Interviewer: The target is a eumetazoan XMAP215/Dis1/CLASP TOG domain-containing protein: MAEEVDFNKLPLEERVQHKVWKARVSGYEGCVKHFKTIDDENSNEFSKYVSLLKKFVVDSNAVAQEKGLDAVLTFVECASPTISGRY

The starting binder is a nanobody: QVQLVESGGGSVQPGESLRLSCQASGRILGIPTMAWYRQAPGKQRELVARISHTGRIKYGDSAWGRFTISRDNTRNTVYLQMTSLNVEDTAVYYCNGYAVILGDTLEVEPYWGRGTQVTVSS

Backbone model:
């Protein structure tokens, strides 16, 4: 039997752009957790995702799209207005 | 068109309780932060409480210990449970939120409701 791929071992930036929708769900859920741990609202950790955020909410898979929205809303809550207002 | 609509205001006696609601409507993706402000006659508008979609809460000085903010993300609705009301709580209560809207790009814009009157008198 084929082994299931463990998407949780891939970097977050790779997961959210992955061709497999379940990997993107893993990435979005990981982003929610990651953004909440960042103390500095101006961190470069937020800046990495700015160009990807629209893709999160227009994800072609309905389940992934819902999780992508959660990640975007968390981003806007946690990142500084300067970063979060540039979508 | 995005709208924030408050309800639940009214007249009560000191010591009584009220629950305010604010519902967001329109083509929005979500509202990361929703808040209640109030303005009494002759006073500046002040923060009563703020809540994020992840549940982080901040209370203004006048609300601490007596008021509770909560939200229902599935209905884009925020609530303010007010207890132990006194005459100094008489004010217009305003709902505020930043809505995320999908246009050509993602946009984050502030919106205000028209307010709901709360009157506390014997």
């Amino acid at each position: 039997m084929a082994e299931e791929v463990d998407f949780n071992k891939l970097p977050l930036e790779e997961r959210v752009q992955h061709k497999v929708w379940k990997a993107r769900v893993s990435g979005y859920e990981g982003c929610v957790k990651h953004f909440k741990t960042i103390d500095d609202e101006n961190s470069n950790e937020f800046s990495k995702y700015v160009s990807l955020l629209k893709k999160f909410v227009v994800d072609s898979n309905a389940v992934a799209q819902e999780k992508g929205l959660d990640a975007v809303l968390t981003f806007v809550e946690c990142a500084s207005p300067t970063i979060s207002g540039r979508y | 068109q995005v709208q924030l609509v408050e309800s639940g205001g009214g007249s009560v006696q000191p010591g009584e309780s009220l629950r305010l609601s604010c519902q967001a409507s329109g083509r929005i993706l979500g509202i990361p932060t929703m808040a209640w402000y109030r303005q009494a006659p002759g006073k500046q508008r002040e923060l009563v409480a703020r809540i994020s979609h992840t549940g982080r809460i901040k209370y203004g000085d006048s609300a601490w210990g007596r008021f509770t903010i909560s939200r229902d993300n599935t209905r884009n609705t925020v609530y303010l449970q007010m207890t132990s009301l006194n005459v100094e709580d008489t004010a217009v209560y305003y709902c505020n939120g930043y809505a995320v809207i999908l246009g050509d790009t993602l946009e984050v814009e502030p919106y205000w409701g028209r307010g709901t009157q709360v009157t506390v008198s014997s």

Numbering each chain sequentially, without an antibody scheme, where do they meet?

Designer: On a helical surface. Binder CDR1 lies against target V57, L73, V76 and E77, and CDR2 hydrogen-bonds to E77. CDR3 covers target L53, K54, V72, L73 and V76. Structures and binding changes alike come from a model's assessment of each variant, not from measurement.

Interviewer: Each candidate adds binder mutations to the baseline, the best design so far. What does P32→A do in CDR1?

Designer: It comes out ahead in the prediction and becomes the baseline. Alanine keeps proline's contacts with target V76 and E77 but leaves L73. Binder S52 and T54 lose their hydrogen bonds to E77, while the T33 and H53 backbones gain them, and H53 also bonds to target D70. Removing the rigid ring may let the loops settle differently.

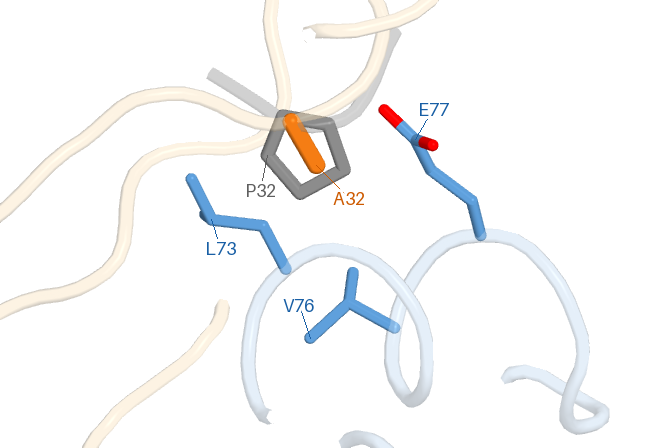
P32→A beside target L73, V76 and E77, with the old side chain gray, the new one orange and target residues blue. Throughout, dashed lines are the polar contacts of just the one model drawn; only those that persist from model to model count as bonds in the text.

Interviewer: What about G30→Y + S52→P?

Designer: The pair is predicted to be severely damaging, with no reliable pose. Previously, binder G30 only grazes target L73, and S52 grazes E77. Tyrosine could crowd CDR1, or proline could distort CDR2.

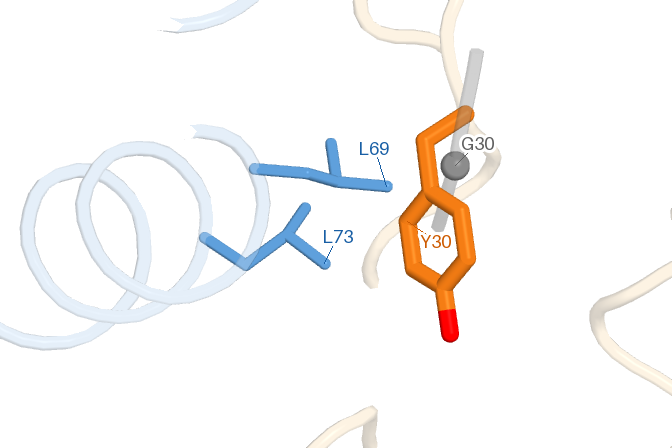
G30→Y with target L69 and L73.

Interviewer: And G30→A + S52→N?

Designer: This is predicted to be advantageous, and both carry forward. Alanine's methyl rests on target L69 and L73, a plausible fit for those hydrophobic residues, and asparagine meets E77 more fully than serine. Binder L29 also reaches target L69, and the G103 backbone bonds to target K54. Neither mutation can take sole credit.

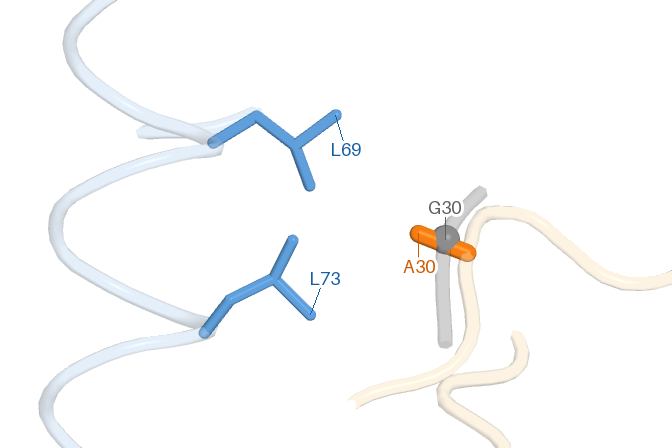
G30→A with target L69 and L73.

Interviewer: How does T33→L + H53→K fare?

Designer: It comes out far behind in the prediction, without a trustworthy placement. In the baseline, binder T33 bonds to target E77 through its backbone, while H53 bonds to D70 and E77 and lies against L73 and T74. Lysine suits acids in charge but may not replace the ring's fit, though leucine could also be responsible.

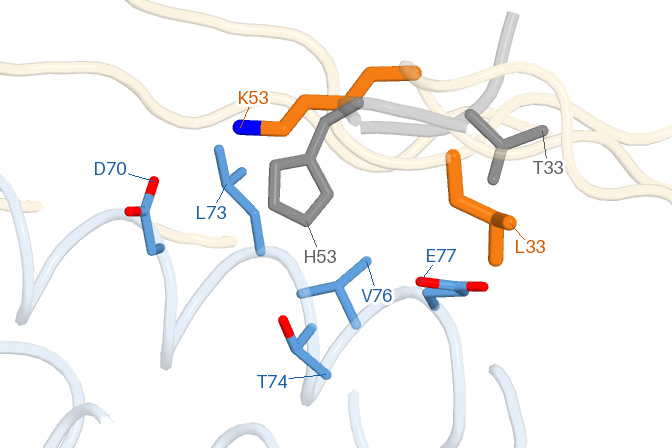
T33→L + H53→K with target D70, L73, T74, V76 and E77.

Interviewer: Suppose we take A32→H + T33→I.

Designer: The prediction puts it far behind and leaves the binding mode uncertain. Binder A32 sits against target V76 and E77, where histidine may lack room. Isoleucine could also disturb the backbone bond from position 33 to E77.

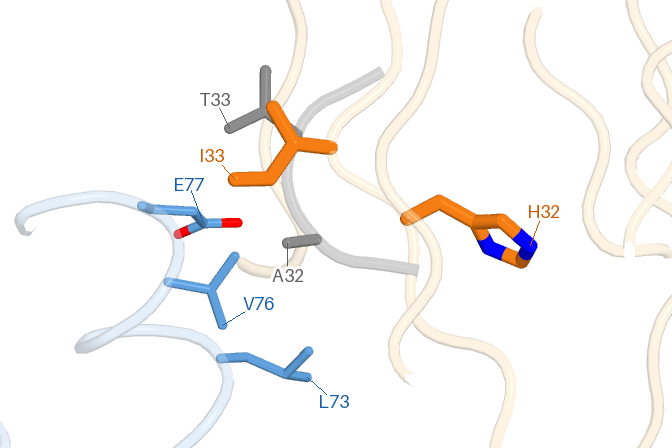
A32→H + T33→I laid onto the earlier design's pose, with target L73, V76 and E77.

Interviewer: What happens with T54→R in CDR2?

Designer: It is predicted to be tolerated, and the baseline stays. Threonine hardly reaches target D70. Arginine forms a salt bridge with it but also approaches the positive target K36, so attraction and repulsion may cancel.

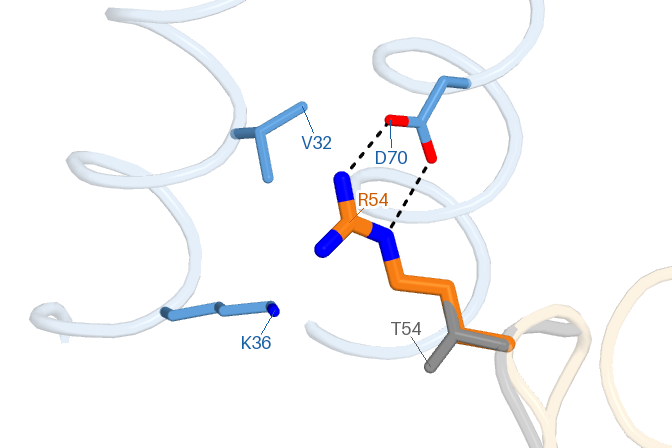
T54→R with target V32, K36 and D70.

Interviewer: And D104→N in CDR3?

Designer: That comes out level in the prediction and is not kept. Both residues hydrogen-bond to target K54 through their backbone, which suggests that the negative charge matters little.

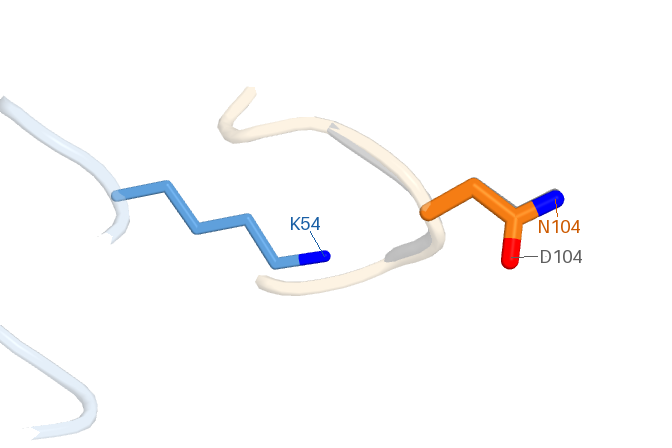
D104→N with target K54.

Interviewer: Next door, T105→E?

Designer: It is predicted to be tolerated, without displacing the baseline. Like threonine, glutamate only brushes target K54, so no salt bridge forms. Binder G103 loses its backbone bond to K54, apparently at little cost.

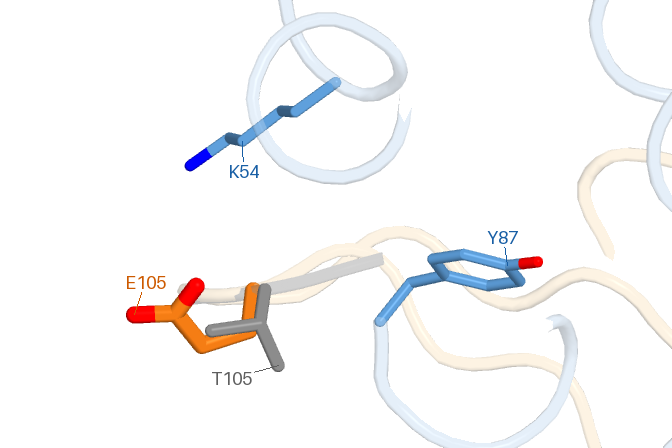
T105→E with target K54 and Y87.

Interviewer: What does A32→F + G103→A give?

Designer: A candidate far behind in the prediction, with no dependable pose. Phenylalanine may overfill alanine's place against target V76 and E77. Alternatively, CDR3 may need glycine's flexibility where its backbone meets target K54.

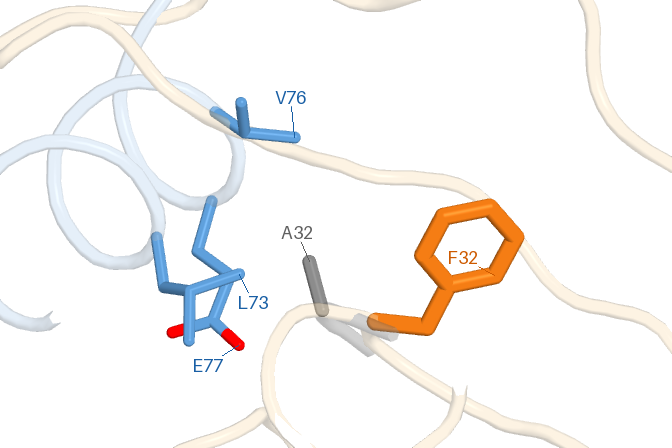
A32→F laid onto the earlier design's pose, with target L73, V76 and E77.

Interviewer: Within CDR3, how about Y98→W + L106→D?

Designer: Together they are predicted to be highly damaging. Tryptophan rests on target V76 and P81, whereas tyrosine only skims V76. But aspartate abandons leucine's contacts with target L53 and V72, keeping only K54. Binder L102 also leaves target K54 and V58, and G103 loses its bond. A charge on this hydrophobic patch is the likelier cause, though it is not isolated.

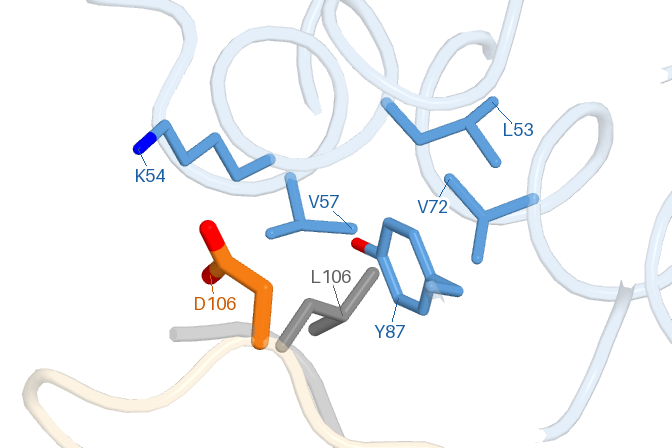
L106→D with target L53, K54, V57, V72 and Y87.

Interviewer: Where does H53→R + D104→W land?

Designer: Far behind in the prediction, and the model cannot place it with confidence. Arginine, like lysine, may fail to reproduce histidine's fit between target D70 and E77. Tryptophan might also upset the loop that bonds to target K54.

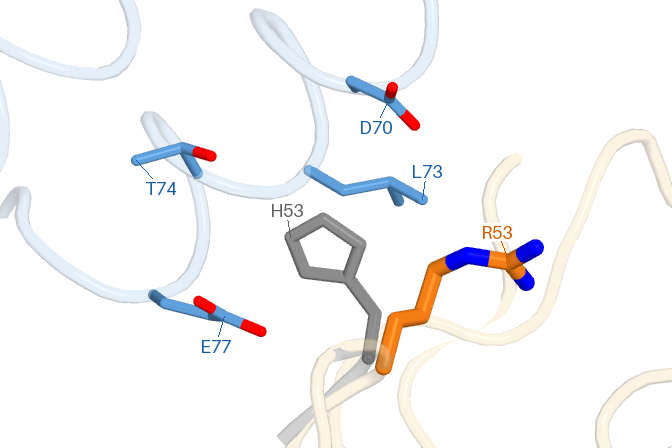
H53→R with target D70, L73, T74 and E77.

Interviewer: What about I31→Y alone?

Designer: It is predicted to be very damaging, leaving the pose in doubt. Isoleucine makes only glancing contact with target L73, so the contacts do not explain this. Perhaps it supports the shape of CDR1.

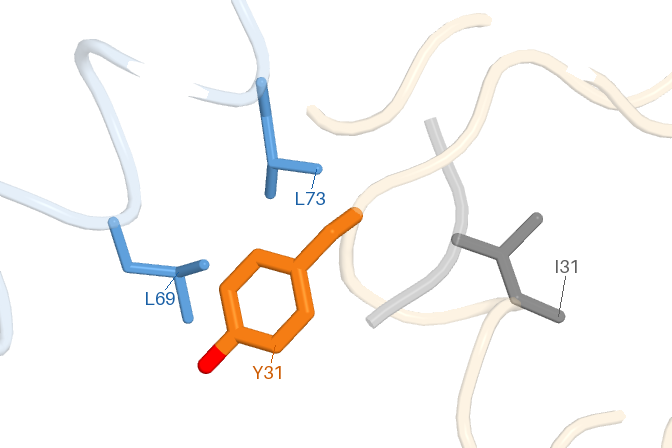
I31→Y laid onto the earlier design's pose, with target L69 and L73.

Interviewer: And Y98→T + P110→D?

Designer: This candidate comes out ahead in the prediction and is the new baseline. The compact threonine settles against target V76, which tyrosine only skims. Position 110 has no persistent target contact before or after, but losing proline could reshape CDR3, so either mutation may contribute.

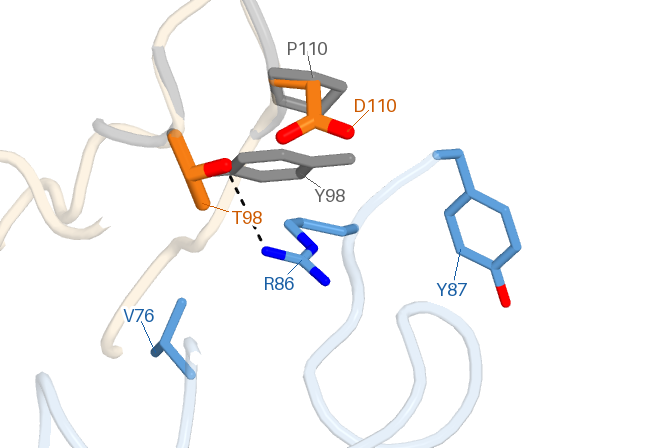
Y98→T + P110→D with target V76, R86 and Y87.

Interviewer: Back in CDR2, what does N52→H do?

Designer: It comes out behind in the prediction. Histidine keeps asparagine's contact with target E77 and adds a hydrogen bond, but binder T33 loses its backbone bond to that residue. The exchange appears unfavorable.

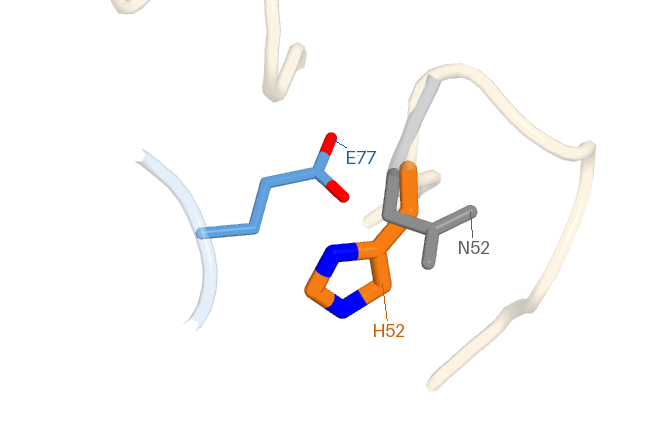
N52→H with target E77.

Interviewer: How does L29→F + V108→S compare?

Designer: It is predicted to be severely damaging, with no convincing pose. In the baseline, binder L29 covers target V57 and L69, and V108 covers V76. Phenylalanine may be too bulky, or serine too small and polar, for these hydrophobic contacts.

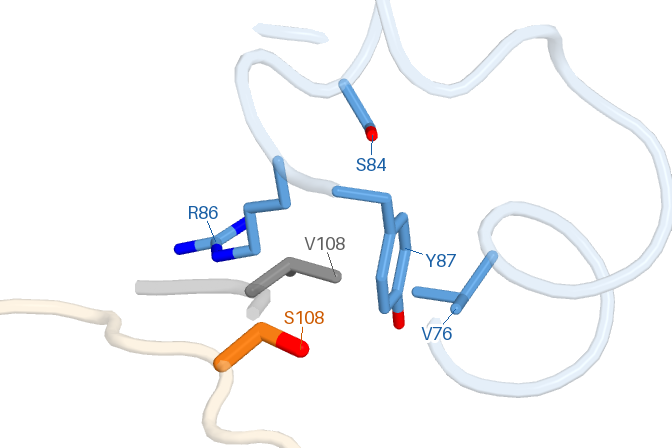
V108→S with target V76, S84, R86 and Y87.

Interviewer: What of T33→Y + N52→K?

Designer: The pair falls behind in the prediction. Tyrosine keeps the backbone bond to target E77 and adds contact with E77 and R86. Lysine, like asparagine, lies against E77 without a salt bridge. The contacts leave the decline unexplained.

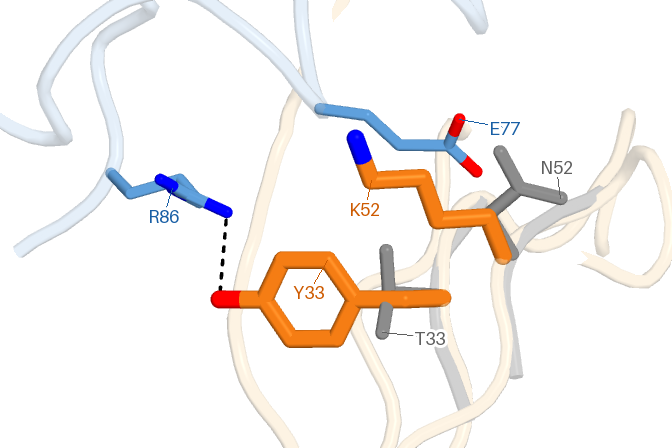
T33→Y + N52→K with target E77 and R86.

Interviewer: And A32→G + T33→D?

Designer: That comes out far behind in the prediction. Glycine gives up alanine's contacts with target V76 and E77, merely brushing L73. Aspartate loses the backbone bond and puts a negative charge near E77. Binder N52 gains a bond to E77, but H53 no longer presses against it. Lost packing and repulsion probably both count.

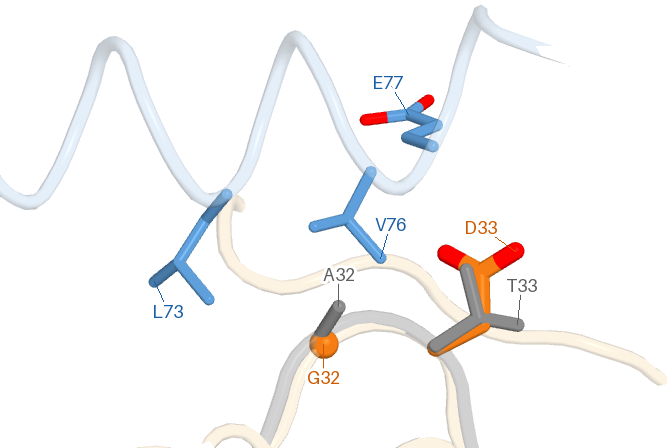
A32→G + T33→D with target L73, V76 and E77.

Interviewer: What does N52→R + E109→D change?

Designer: It is predicted to be tolerated, so the baseline holds. Arginine keeps contact with target E77 and bonds to its backbone, with no salt bridge. In CDR3, aspartate just reaches target R86 and Y87, where glutamate has no lasting contact.

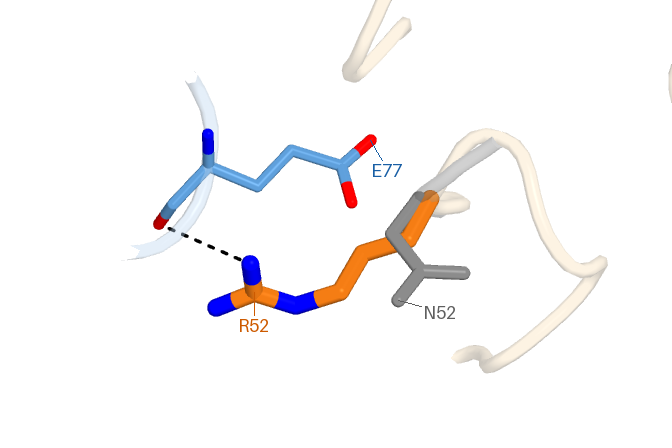
N52→R with target E77.

Interviewer: Which design is best overall?

Designer: The one carrying G30→A + P32→A + S52→N + Y98→T + P110→D. It comes out far ahead of the start in the prediction, with a confidently modelled interface: QVQLVESGGGSVQPGESLRLSCQASGRILAIATMAWYRQAPGKQRELVARINHTGRIKYGDSAWGRFTISRDNTRNTVYLQMTSLNVEDTAVYYCNGTAVILGDTLEVEDYWGRGTQVTVSS

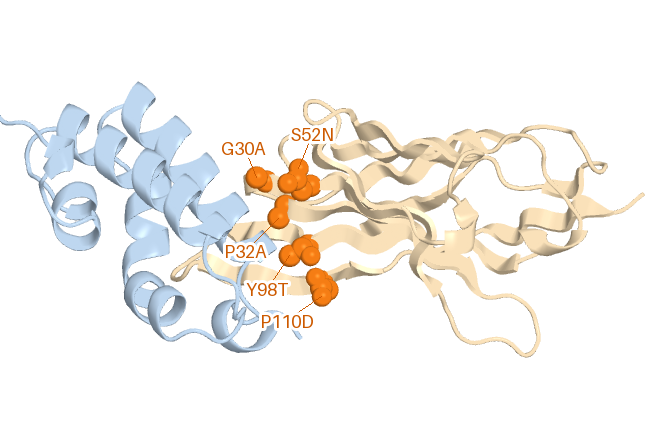
The final complex, with the target pale blue, the binder pale orange and side chains that differ from the start as orange spheres.

Interviewer: So what does this target want from a binder?

Designer: The predictions favor closely fitted hydrophobic contacts beside a hydrogen-bond network. In the binder, that means alanines at 30 and 32 against target L69, L73 and V76, aliphatic L29, L102, L106 and V108, and compact T98 by V76. Binder H53 bridges target D70 and E77, with N52 alongside. The binder backbone bonds to target E77 at 33 and 53, and to K54 at 103 and 104.

They argue against tyrosine at binder 31 and histidine at 52. Bulk at 30 or 32, acids at 33 or 106, and long basic side chains at 53 also look unfavorable, though that evidence comes from paired mutations. Adding a complementary charge at 54 or 105 brings no predicted gain.